# Stepwise redesign of a three-helix minibinder against a UstS-like glutathione S-transferase C-terminal domain

The target was a glutathione S-transferase UstS-like C-terminal domain-containing protein from Herpotrichiellaceae, and the binder was a 63-residue helical minibinder.

Target sequence: MDSRKIADVLESEYPDPALHLESPYQARIEALVGKLLGQIMPIFVPLVPKVFLNPASQKYYVPSRETSLGMALDEYHKGADQALDQARPTIKQIGDMLDENASGPYLQGQEPCYADFIVVSWIRMMDGLGWAETFLACDGGQQIKRLYEASAKWLERDSY

Starting binder sequence: MSEEEEEDEELERKLMEIMEEYFRKRLEDADEEDPEVEAAFYGSFEYRFLTVLKRLMIRFKRR

The predicted pose of the binder on its target:
Amino acid sequence: MDSRKIADVLESEYPDPALHLESPYQARIEALVGKLLGQIMPIFVPLVPKVFLNPASQKYYVPSRETSLGMALDEYHKGADQALDQARPTIKQIGDMLDENASGPYLQGQEPCYADFIVVSWIRMMDGLGWAETFLACDGGQQIKRLYEASAKWLERDSY
Amino acid sequence: MSEEEEEDEELERKLMEIMEEYFRKRLEDADEEDPEVEAAFYGSFEYRFLTVLKRLMIRFKRR
């Protein structure tokens, strides 16, 4: 089961305003954000226990991840700058897609779609980890910042 | 309570059940180096990502 089932239920119960689940941007954004999340694991995997997890969860998370990685999380996190560099082209591609419809901040221009909310969710997660400014300084970051700011009204009081 | 408020409460409950079932299945199906711990890690980040995405969509749909 994936996030699409949640979107399907919402579209059925509240068809307007539409999420445009069949947008031609949907598959492209899912591919880019999926790639991005894989590229930036050295950035967020070490931060998750410190920022998101309570001590009981850390007790399981940290040893499991260090065994899987074959190294300490602090050592893995030293790869964060290299991970960012590898991710820069992916971030630029997302920004370039946002520029395809210059009439507004969203992929389709003036109205958001489900694909936009996937990008917003990613940058919101990075904001919670203290990395939003860094990602938004990359090429493509200006377009992502515009999308994020335009979505602020739906993010109010969303701490995580 | 109005009919609209009952529908909103039912929708929110339905969506929470979908998320909880998804994570329960992910934990049971994890088959990595330590399935319970790998599933908890992946589910922790994924759970928070999905929570943000769900809330964005709900607020967009409801204003």

Every structure and every verdict on binding given here was computed by structure prediction; none was measured at the bench.

The modelled site was a largely nonpolar surface with a polar rim. Near the target's N-terminus, Ile6, Val9 and Leu10 faced binder helix 1, where Leu11, Leu15 and Ile18 lay. Binder helix 3 supplied most of the remaining interface. Its Phe45 sat among the target's Leu37, Phe44, Val48, Met125 and Met126. Its Leu53, Leu56, Met57 and Phe60 covered a region including the target's Tyr114, Phe117 and Trp154. At the rim, binder Arg48 hydrogen-bonded to the backbone of target Phe52, and binder Lys61 formed a salt bridge with target Glu11. Binder helix 2 made little contact.

Each mutant was built on the template, meaning the best design so far.

## 1. Mutant Y22F, D34E, A40G, L56A

This mutant combined swaps in helix 1 (Y22F), a loop (D34E), helix 2 (A40G) and helix 3 (L56A). Together they were predicted to be tolerated, and the template stayed as it was. Leu56 had touched the target's Phe117, Val120, Trp154 and Leu155; Ala56 kept only Phe117. Phe22 had a weaker contact with target Asp2 than Tyr22 had, and residue 34 touched nothing before or after. Binder Met57 gained contact with target Phe117, which may have offset part of the lost nonpolar surface.

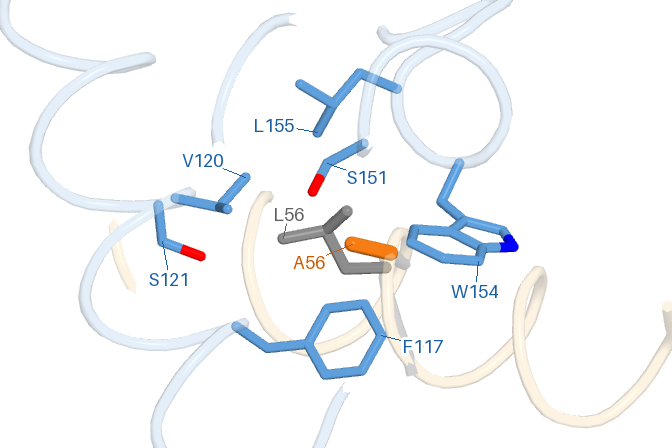
Close-up of L56A, with the old side chain in gray, the new one in orange and target residues, including Phe117, Val120, Trp154 and Leu155, in blue. Each close-up shows one of several predicted models, with close polar atoms joined by dashes; some don't hold up in repeat predictions, and the text doesn't count them.

## 2. Mutant Y22D, F41I, L56E

The swaps were Y22D in helix 1, F41I in helix 2 and L56E in helix 3. Computed binding went down, so the template was kept. Asp22 lay near target Asp2, placing two negative charges close together. Glu56 formed a salt bridge with target Arg124 and still touched Phe117, Val120 and Leu155, but lost Trp154. Residue 41 had only a faint contact with target Arg65 to lose. The like charges at position 22 and a charged group on a nonpolar patch at 56 probably both counted against the mutant.

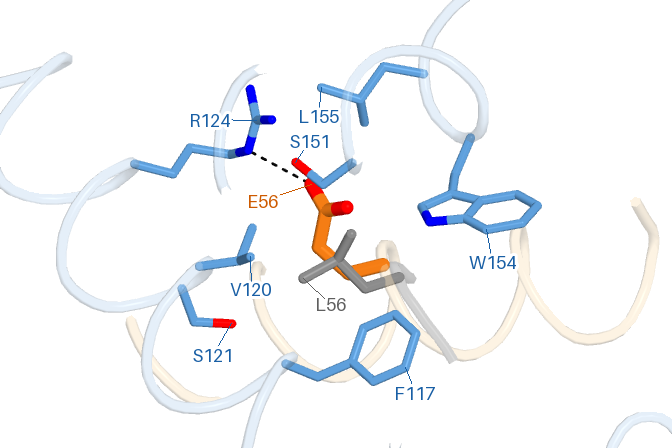
Close-up of L56E, with target residues Phe117, Val120, Arg124, Trp154 and Leu155.

## 3. Mutant F41Y, F45Y

Two phenylalanines became tyrosines, one in helix 2 (F41Y) and one in helix 3 (F45Y). Predicted affinity was essentially unchanged, and neither swap was carried forward. Tyr45 still met the target's Leu37, Phe44, Met125 and Met126, losing only Val48, while Tyr41 made no steady contact. Tyrosine keeps the aromatic ring, which probably explains why the added hydroxyl was tolerated at position 45 here.

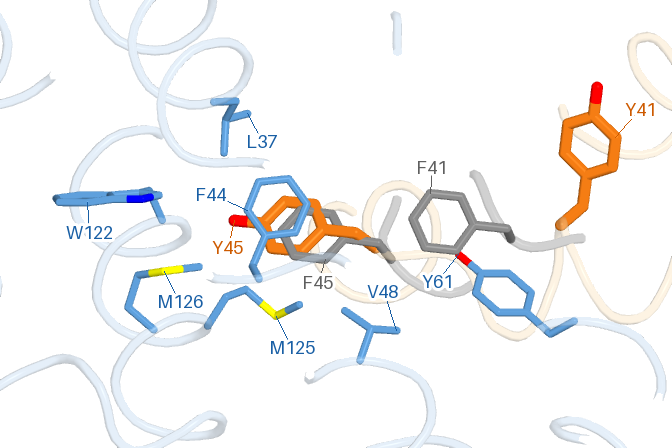
Close-up of F45Y and F41Y, with target residues including Leu37, Phe44, Val48, Met125 and Met126.

## 4. Mutant G43Q, S44G, L53I, R55N

This mutant changed the end of helix 2 (G43Q), the adjoining loop (S44G) and two positions in helix 3 (L53I, R55N). The combination was predicted to be advantageous, and all four swaps entered the template. Gly43 had made no steady contact, whereas Gln43 touched target Leu53 and hydrogen-bonded to Ser57 and to the backbone of Asn54. Ile53 kept its predecessor's contacts with target Tyr114, Phe117 and Ile118 and added Ser3. Asn55 reached target Ser159. The new polar contacts of Gln43 are a plausible source of the gain, though the four swaps were not separated.

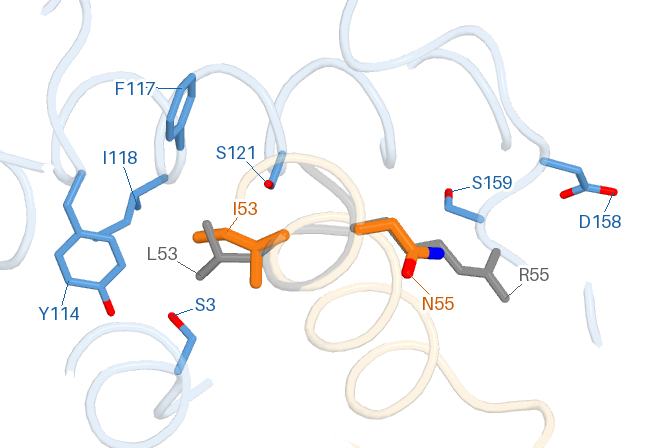
Close-up of L53I and R55N, with target residues including Ser3, Tyr114, Phe117, Ile118 and Ser159.

## 5. Mutant N55G, R62I

Both swaps lay in helix 3. They were predicted to be tolerated, leaving the template unchanged. Gly55 gave up the contact with target Ser159 and only grazed Trp154, while Ile62 made a fuller contact with target Tyr14 than Arg62 had. One contact weakened as another grew, which is consistent with a level result.

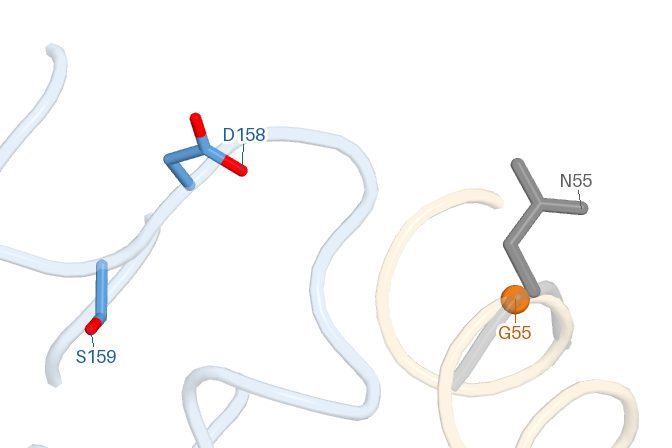
Close-up of N55G, with target residues Asp158 and Ser159.

## 6. Mutant F41E, R59M

The swaps were F41E in helix 2 and R59M in helix 3. Computed binding went up, and both joined the template. Met59 held the contacts Arg59 had made with target Trp154 and Arg157. Binder Glu12 now formed a salt bridge with that same Arg157, while Glu41 only brushed target Arg65. Replacing Arg59 removed a positive charge beside the target's own arginine, which may have helped, although F41E changed at the same time.

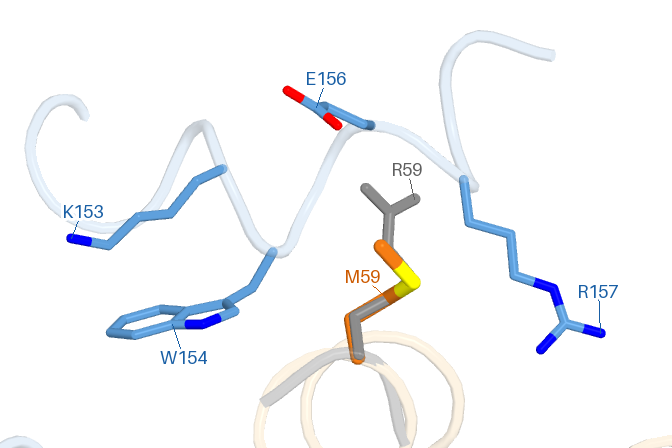
Close-up of R59M, with target residues including Trp154 and Arg157.

## 7. Mutant M19Y, R48Q, R62L

One swap fell in helix 1 (M19Y) and two in helix 3 (R48Q, R62L). The set was predicted to be damaging, so the template stood. Gln48 still touched target Phe52 and Met125 but lost the hydrogen bond to the backbone of Phe52. Leu62 lost a hydrogen bond to target Tyr14, and the salt bridge between binder Glu12 and target Arg157 disappeared. Tyr19 kept its contact with target Ile6. The lost polar contacts plausibly contributed to the lower prediction.

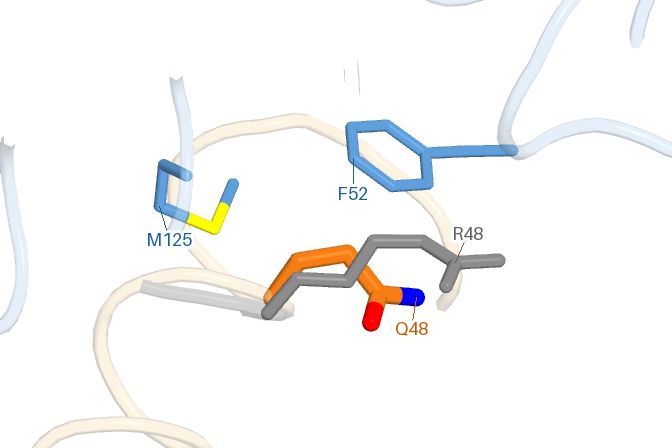
Close-up of R48Q, with target residues Phe52 and Met125.

## 8. Mutant L11K, E12A, L56F

Two neighbors in helix 1 (L11K, E12A) changed along with L56F in helix 3. Predicted affinity was much lower, and the template was retained. Lys11 still lay against target Leu10 and Tyr14, but Ala12 could not keep the salt bridge with target Arg157. Phe56 held all of Leu56's contacts and added Ser151. Putting a charge at nonpolar position 11 and removing one at 12 may both have hurt; the contacts of Phe56 show no clear fault.

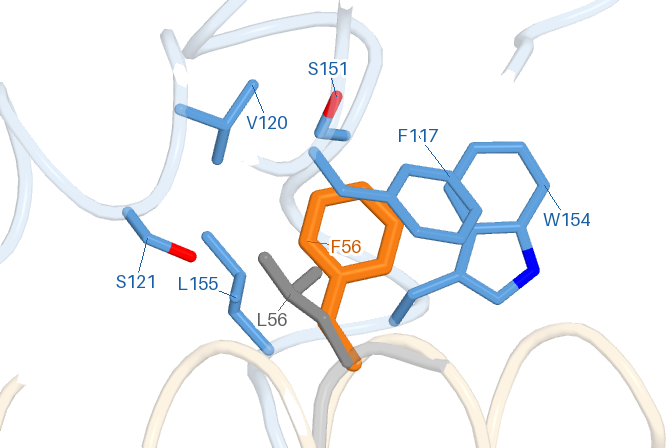
Close-up of L56F, with target residues Phe117, Val120, Ser151, Trp154 and Leu155.

## 9. Mutant F45Y, F60P

Both swaps were in helix 3. They were predicted to be severely damaging, and the template did not change. Phe45 had rested among target Leu37, Phe44, Val48, Met125, Met126 and Leu129, and Phe60 against Pro17, Leu19, Pro112, Phe117 and Trp154. The prediction did not settle on a reliable placement for the mutant, so its new contacts cannot be read. Proline disrupts helices, making F60P the likelier cause, particularly as F45Y had been tolerated in an earlier background.

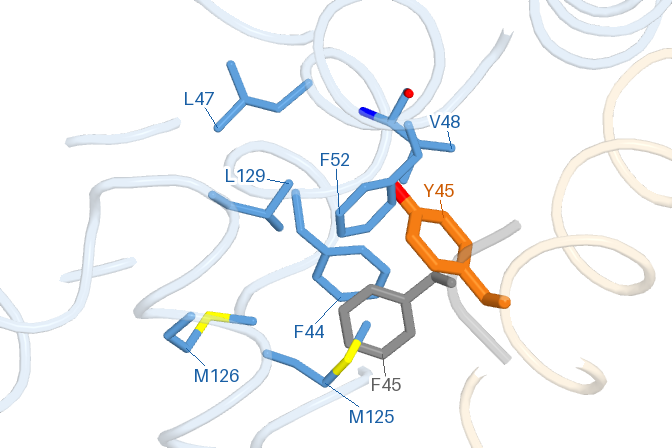
F45Y laid onto the earlier design's pose, with target residues including Phe44, Val48, Met125, Met126 and Leu129.

## 10. Mutant L50M, F60V

These two swaps were also in helix 3. Computed binding held steady, and the template was kept. Met50 exchanged a contact with target Met1 for one with Asp2 and kept Ser3. Val60 retained target Phe117 and Trp154 but lost Pro17, Leu19 and Pro112. Valine is smaller than phenylalanine but still nonpolar, which may be why the change was accepted.

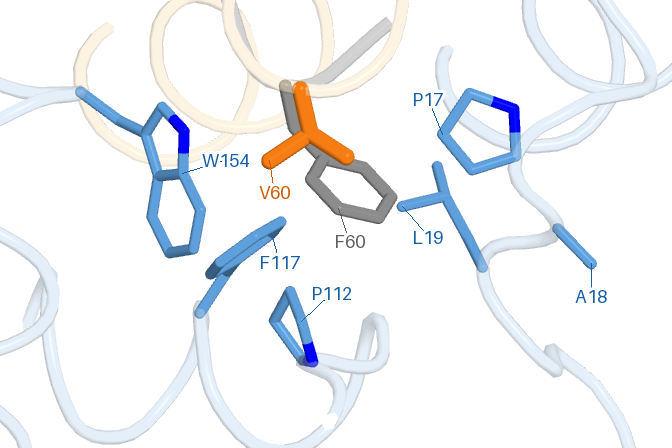
Close-up of F60V, with target residues Pro17, Leu19, Pro112, Phe117 and Trp154.

## 11. Mutant E12K, R48V, R62K

The swaps were E12K in helix 1 and R48V and R62K in helix 3. Together they were predicted to be damaging, and none was adopted. Lys12 could not form the salt bridge that Glu12 had made with target Arg157. Val48 kept target Phe52 and Met125 but lost the hydrogen bond to the backbone of Phe52. Lys62 preserved both the contact and the hydrogen bond with target Tyr14. The loss of polar partners at positions 12 and 48 is the plainest explanation.

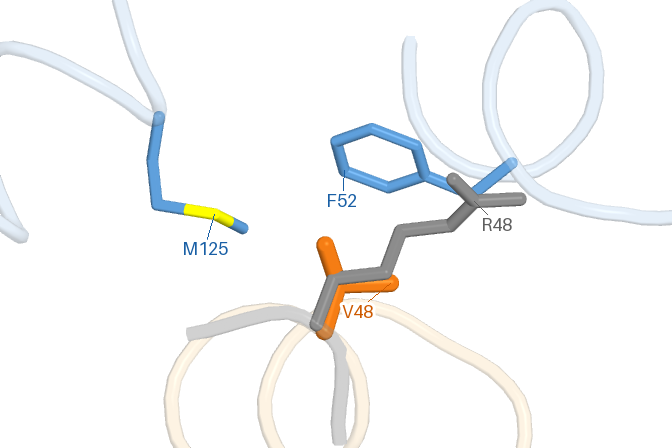
Close-up of R48V, with target residues Phe52 and Met125.

## 12. Mutant K14P, F45I, R48E

Helix 1 received K14P, and helix 3 received F45I and R48E. Predicted affinity was far lower, and the template carried on unaltered. Pro14 lost contact with target Val9. Ile45 still touched target Phe44, Val48 and Met125 but lost Leu37, Met126 and Leu129. Glu48 lost the hydrogen bond to the backbone of target Phe52. A proline within helix 1 and a smaller, non-aromatic side chain at 45 were both likely burdens, but their shares cannot be separated.

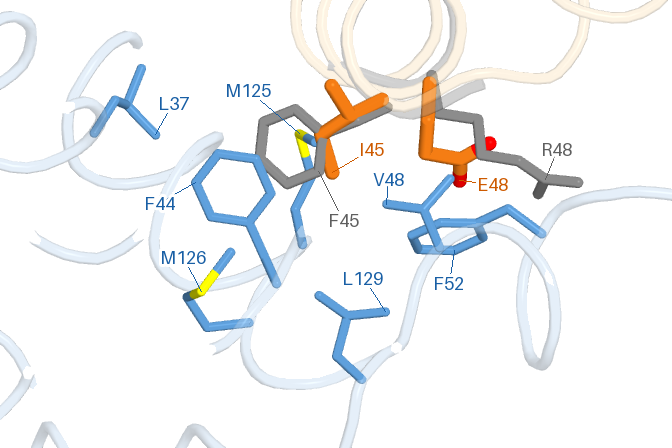
Close-up of F45I and R48E, with target residues including Leu37, Phe44, Phe52, Met125 and Met126.

## 13. Mutant Y22F, R48Q, M57L, K61Y

One swap was in helix 1 (Y22F) and three were in helix 3 (R48Q, M57L, K61Y). The combination was predicted to be strongly damaging, so the template remained. Tyr61 kept target Leu10, Tyr14, Pro17 and Leu19 but lost the salt bridge with Glu11. Leu57 lost target Ile6, Ala7 and Leu19, and Gln48 again lacked the hydrogen bond to the backbone of Phe52. Uncharged tyrosine cannot replace lysine's salt bridge, a probable part of the predicted loss.

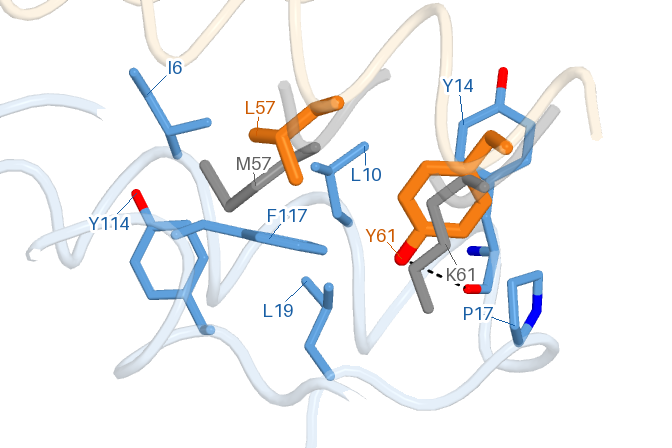
Close-up of K61Y and M57L, with target residues including Ile6, Leu10, Tyr14, Leu19 and Phe117.

## 14. Mutant I58K, R62I

Both swaps were in helix 3 and were predicted to be tolerated; the template was unchanged. Lys58 had only a faint contact with target Leu10, where Ile58 had rested more firmly. Ile62 gave up the hydrogen bond to target Tyr14 but still lay against it. The salt bridge between binder Glu12 and target Arg157 was also absent. Position 58 had touched only Leu10, so it probably had little to lose.

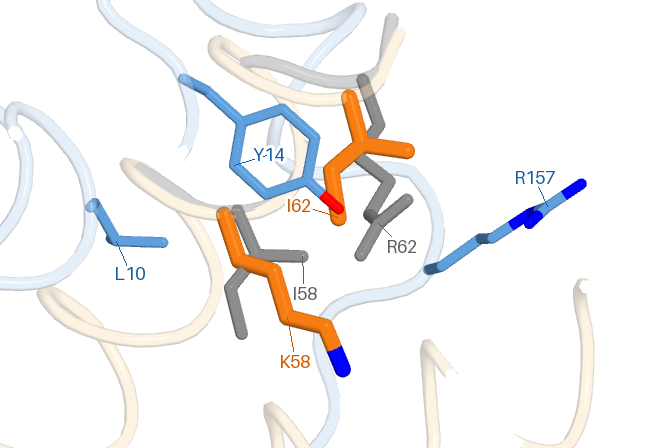
Close-up of R62I and I58K, with target residues Leu10, Tyr14 and Arg157.

## 15. Mutant L56Q, K61G

This mutant carried two helix 3 swaps. Predicted affinity fell sharply, and the template was kept. Leu56 had touched target Phe117, Val120, Trp154 and Leu155, while Lys61 had formed the salt bridge with Glu11 and hydrogen bonds to the backbone of Tyr14 and Pro17. No dependable placement was predicted, so the new contacts are unknown. Glycine has no side chain with which to replace lysine's interactions, and glutamine puts a polar group on a nonpolar patch; either may have contributed.

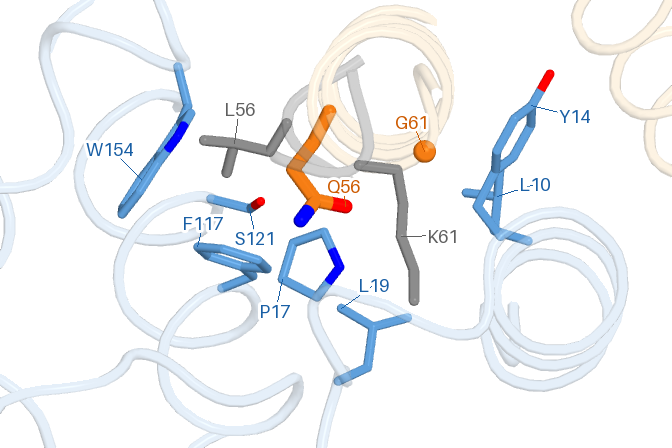
L56Q and K61G laid onto the earlier design's pose, with target residues including Leu10, Tyr14, Pro17, Phe117 and Trp154.

## 16. Mutant G44S, K54Q, L56A, F60I

The swaps were G44S in the loop and K54Q, L56A and F60I in helix 3. They were predicted to be heavily damaging as a set, and the template stood. Ala56 kept target Phe117 but lost Val120, Trp154 and Leu155. Ile60 lost only Pro17, and Gln54 still touched target Ile6. Trimming two neighboring nonpolar side chains at once may have been too much, since L56A and F60V had each been accepted in other combinations.

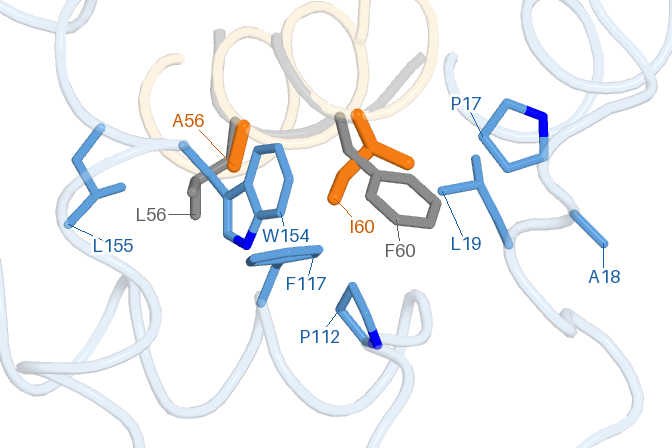
Close-up of F60I and L56A, with target residues including Pro17, Leu19, Phe117, Trp154 and Leu155.

## 17. Mutant F45E, F49N, M57F

All three swaps were in helix 3. Computed binding went down steeply, and none was carried forward. Glu45 left the nonpolar pocket entirely, turning to target Tyr61 and Arg65. Asn49 hydrogen-bonded to target Ser121 but lost Trp122 and Met125. Phe57 kept every contact of Met57. Replacing two aromatic side chains with polar ones on a nonpolar surface probably accounts for much of the predicted loss.

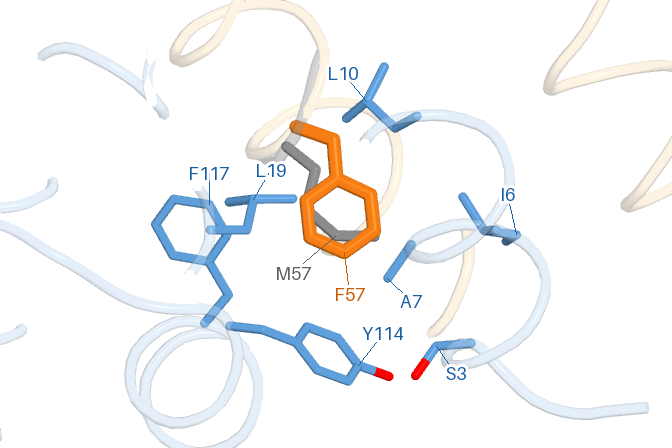
Close-up of M57F, with target residues including Ile6, Leu10, Leu19, Tyr114 and Phe117.

## 18. Mutant R26K, V37A, I58M

This mutant changed helix 1 (R26K), helix 2 (V37A) and helix 3 (I58M). It was predicted to be advantageous, and all three swaps entered the template. Residue 26 made no steady contact before or after. Ala37 still met target Tyr60, and Met58 still met target Leu10. The contacts therefore do not explain the gain, and no single swap can be credited.

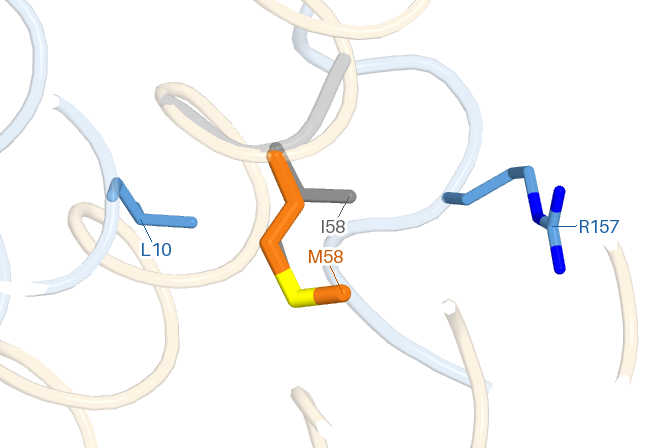
Close-up of I58M, with target residues Leu10 and Arg157.

## 19. Mutant Y22E, Q43E, E46Y, M59S

The swaps were Y22E in helix 1, Q43E in helix 2, and E46Y and M59S in helix 3. Predicted affinity was far lower, and the template was kept. Glu22 exchanged contacts with target Met1 for a salt bridge with Lys5, and Tyr46 gained a hydrogen bond to Asp2. Glu43 kept its polar partners but lost target Leu53. Ser59 lost Arg157, and the unchanged Ile53 lost target Tyr114, Phe117 and Ile118. New polar contacts probably did not make up for this lost nonpolar contact.

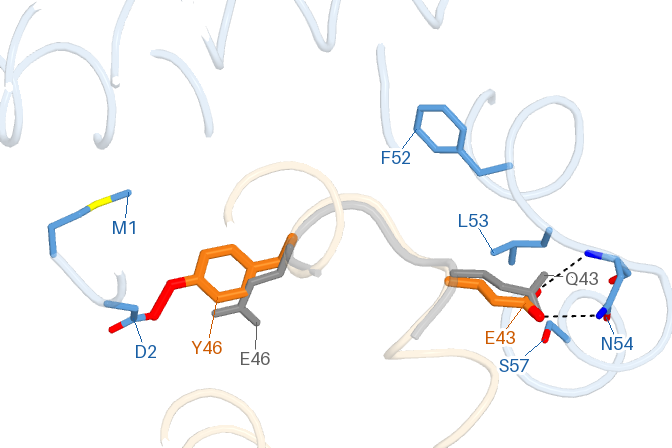
Close-up of Q43E and E46Y, with target residues including Asp2, Leu53, Asn54 and Ser57.

## Final design

The best design was the template formed at mutant 18. It differed from the start by R26K, V37A, F41E, G43Q, S44G, L53I, R55N, I58M and R59M, and its predicted affinity was far higher.

Final binder sequence: MSEEEEEDEELERKLMEIMEEYFRKKLEDADEEDPEAEAAEYQGFEYRFLTVIKNLMMMFKRR

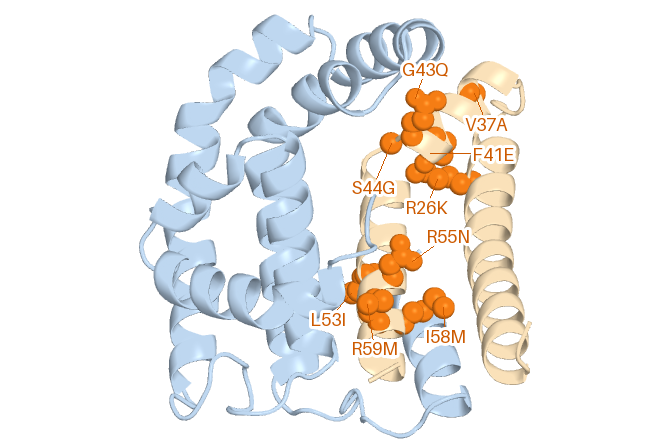
The whole final complex, with the target in pale blue, the binder in pale orange and the side chains that differ from the start as orange spheres.

## What this target wants from a binder

The predictions favor a nonpolar helix 3 framed by a few well-placed polar side chains. Position 45 appears to need an aromatic side chain: phenylalanine was kept, tyrosine was tolerated once, and mutants with isoleucine or glutamate fared badly. Position 53 suits a branched nonpolar residue, and 49 probably favors phenylalanine over asparagine. Position 56 is best left as leucine. Alanine passed once but failed beside F60I, and no mutant with a polar or larger replacement did well. Position 60 accepted valine, while proline there is best avoided.

At the rim, Arg48 is worth keeping: every mutant that replaced it lost the hydrogen bond to the backbone of target Phe52 and was predicted to be weaker, though always with other swaps present. Lys61, which pairs with target Glu11, has similar support. Gln43 and Met59 arrived in favorable combinations, and the mutant that altered both fared badly. Glu12 is less certain, because its salt bridge vanished once without a predicted penalty.

Positions 58 and 62 look more permissive. Arg62 ended near target Arg157, a like charge, and isoleucine was tolerated there twice. The features to avoid are acidic residues near target Asp2, prolines within the binding helices, and polar or charged groups facing the patch around target Phe117 and Trp154.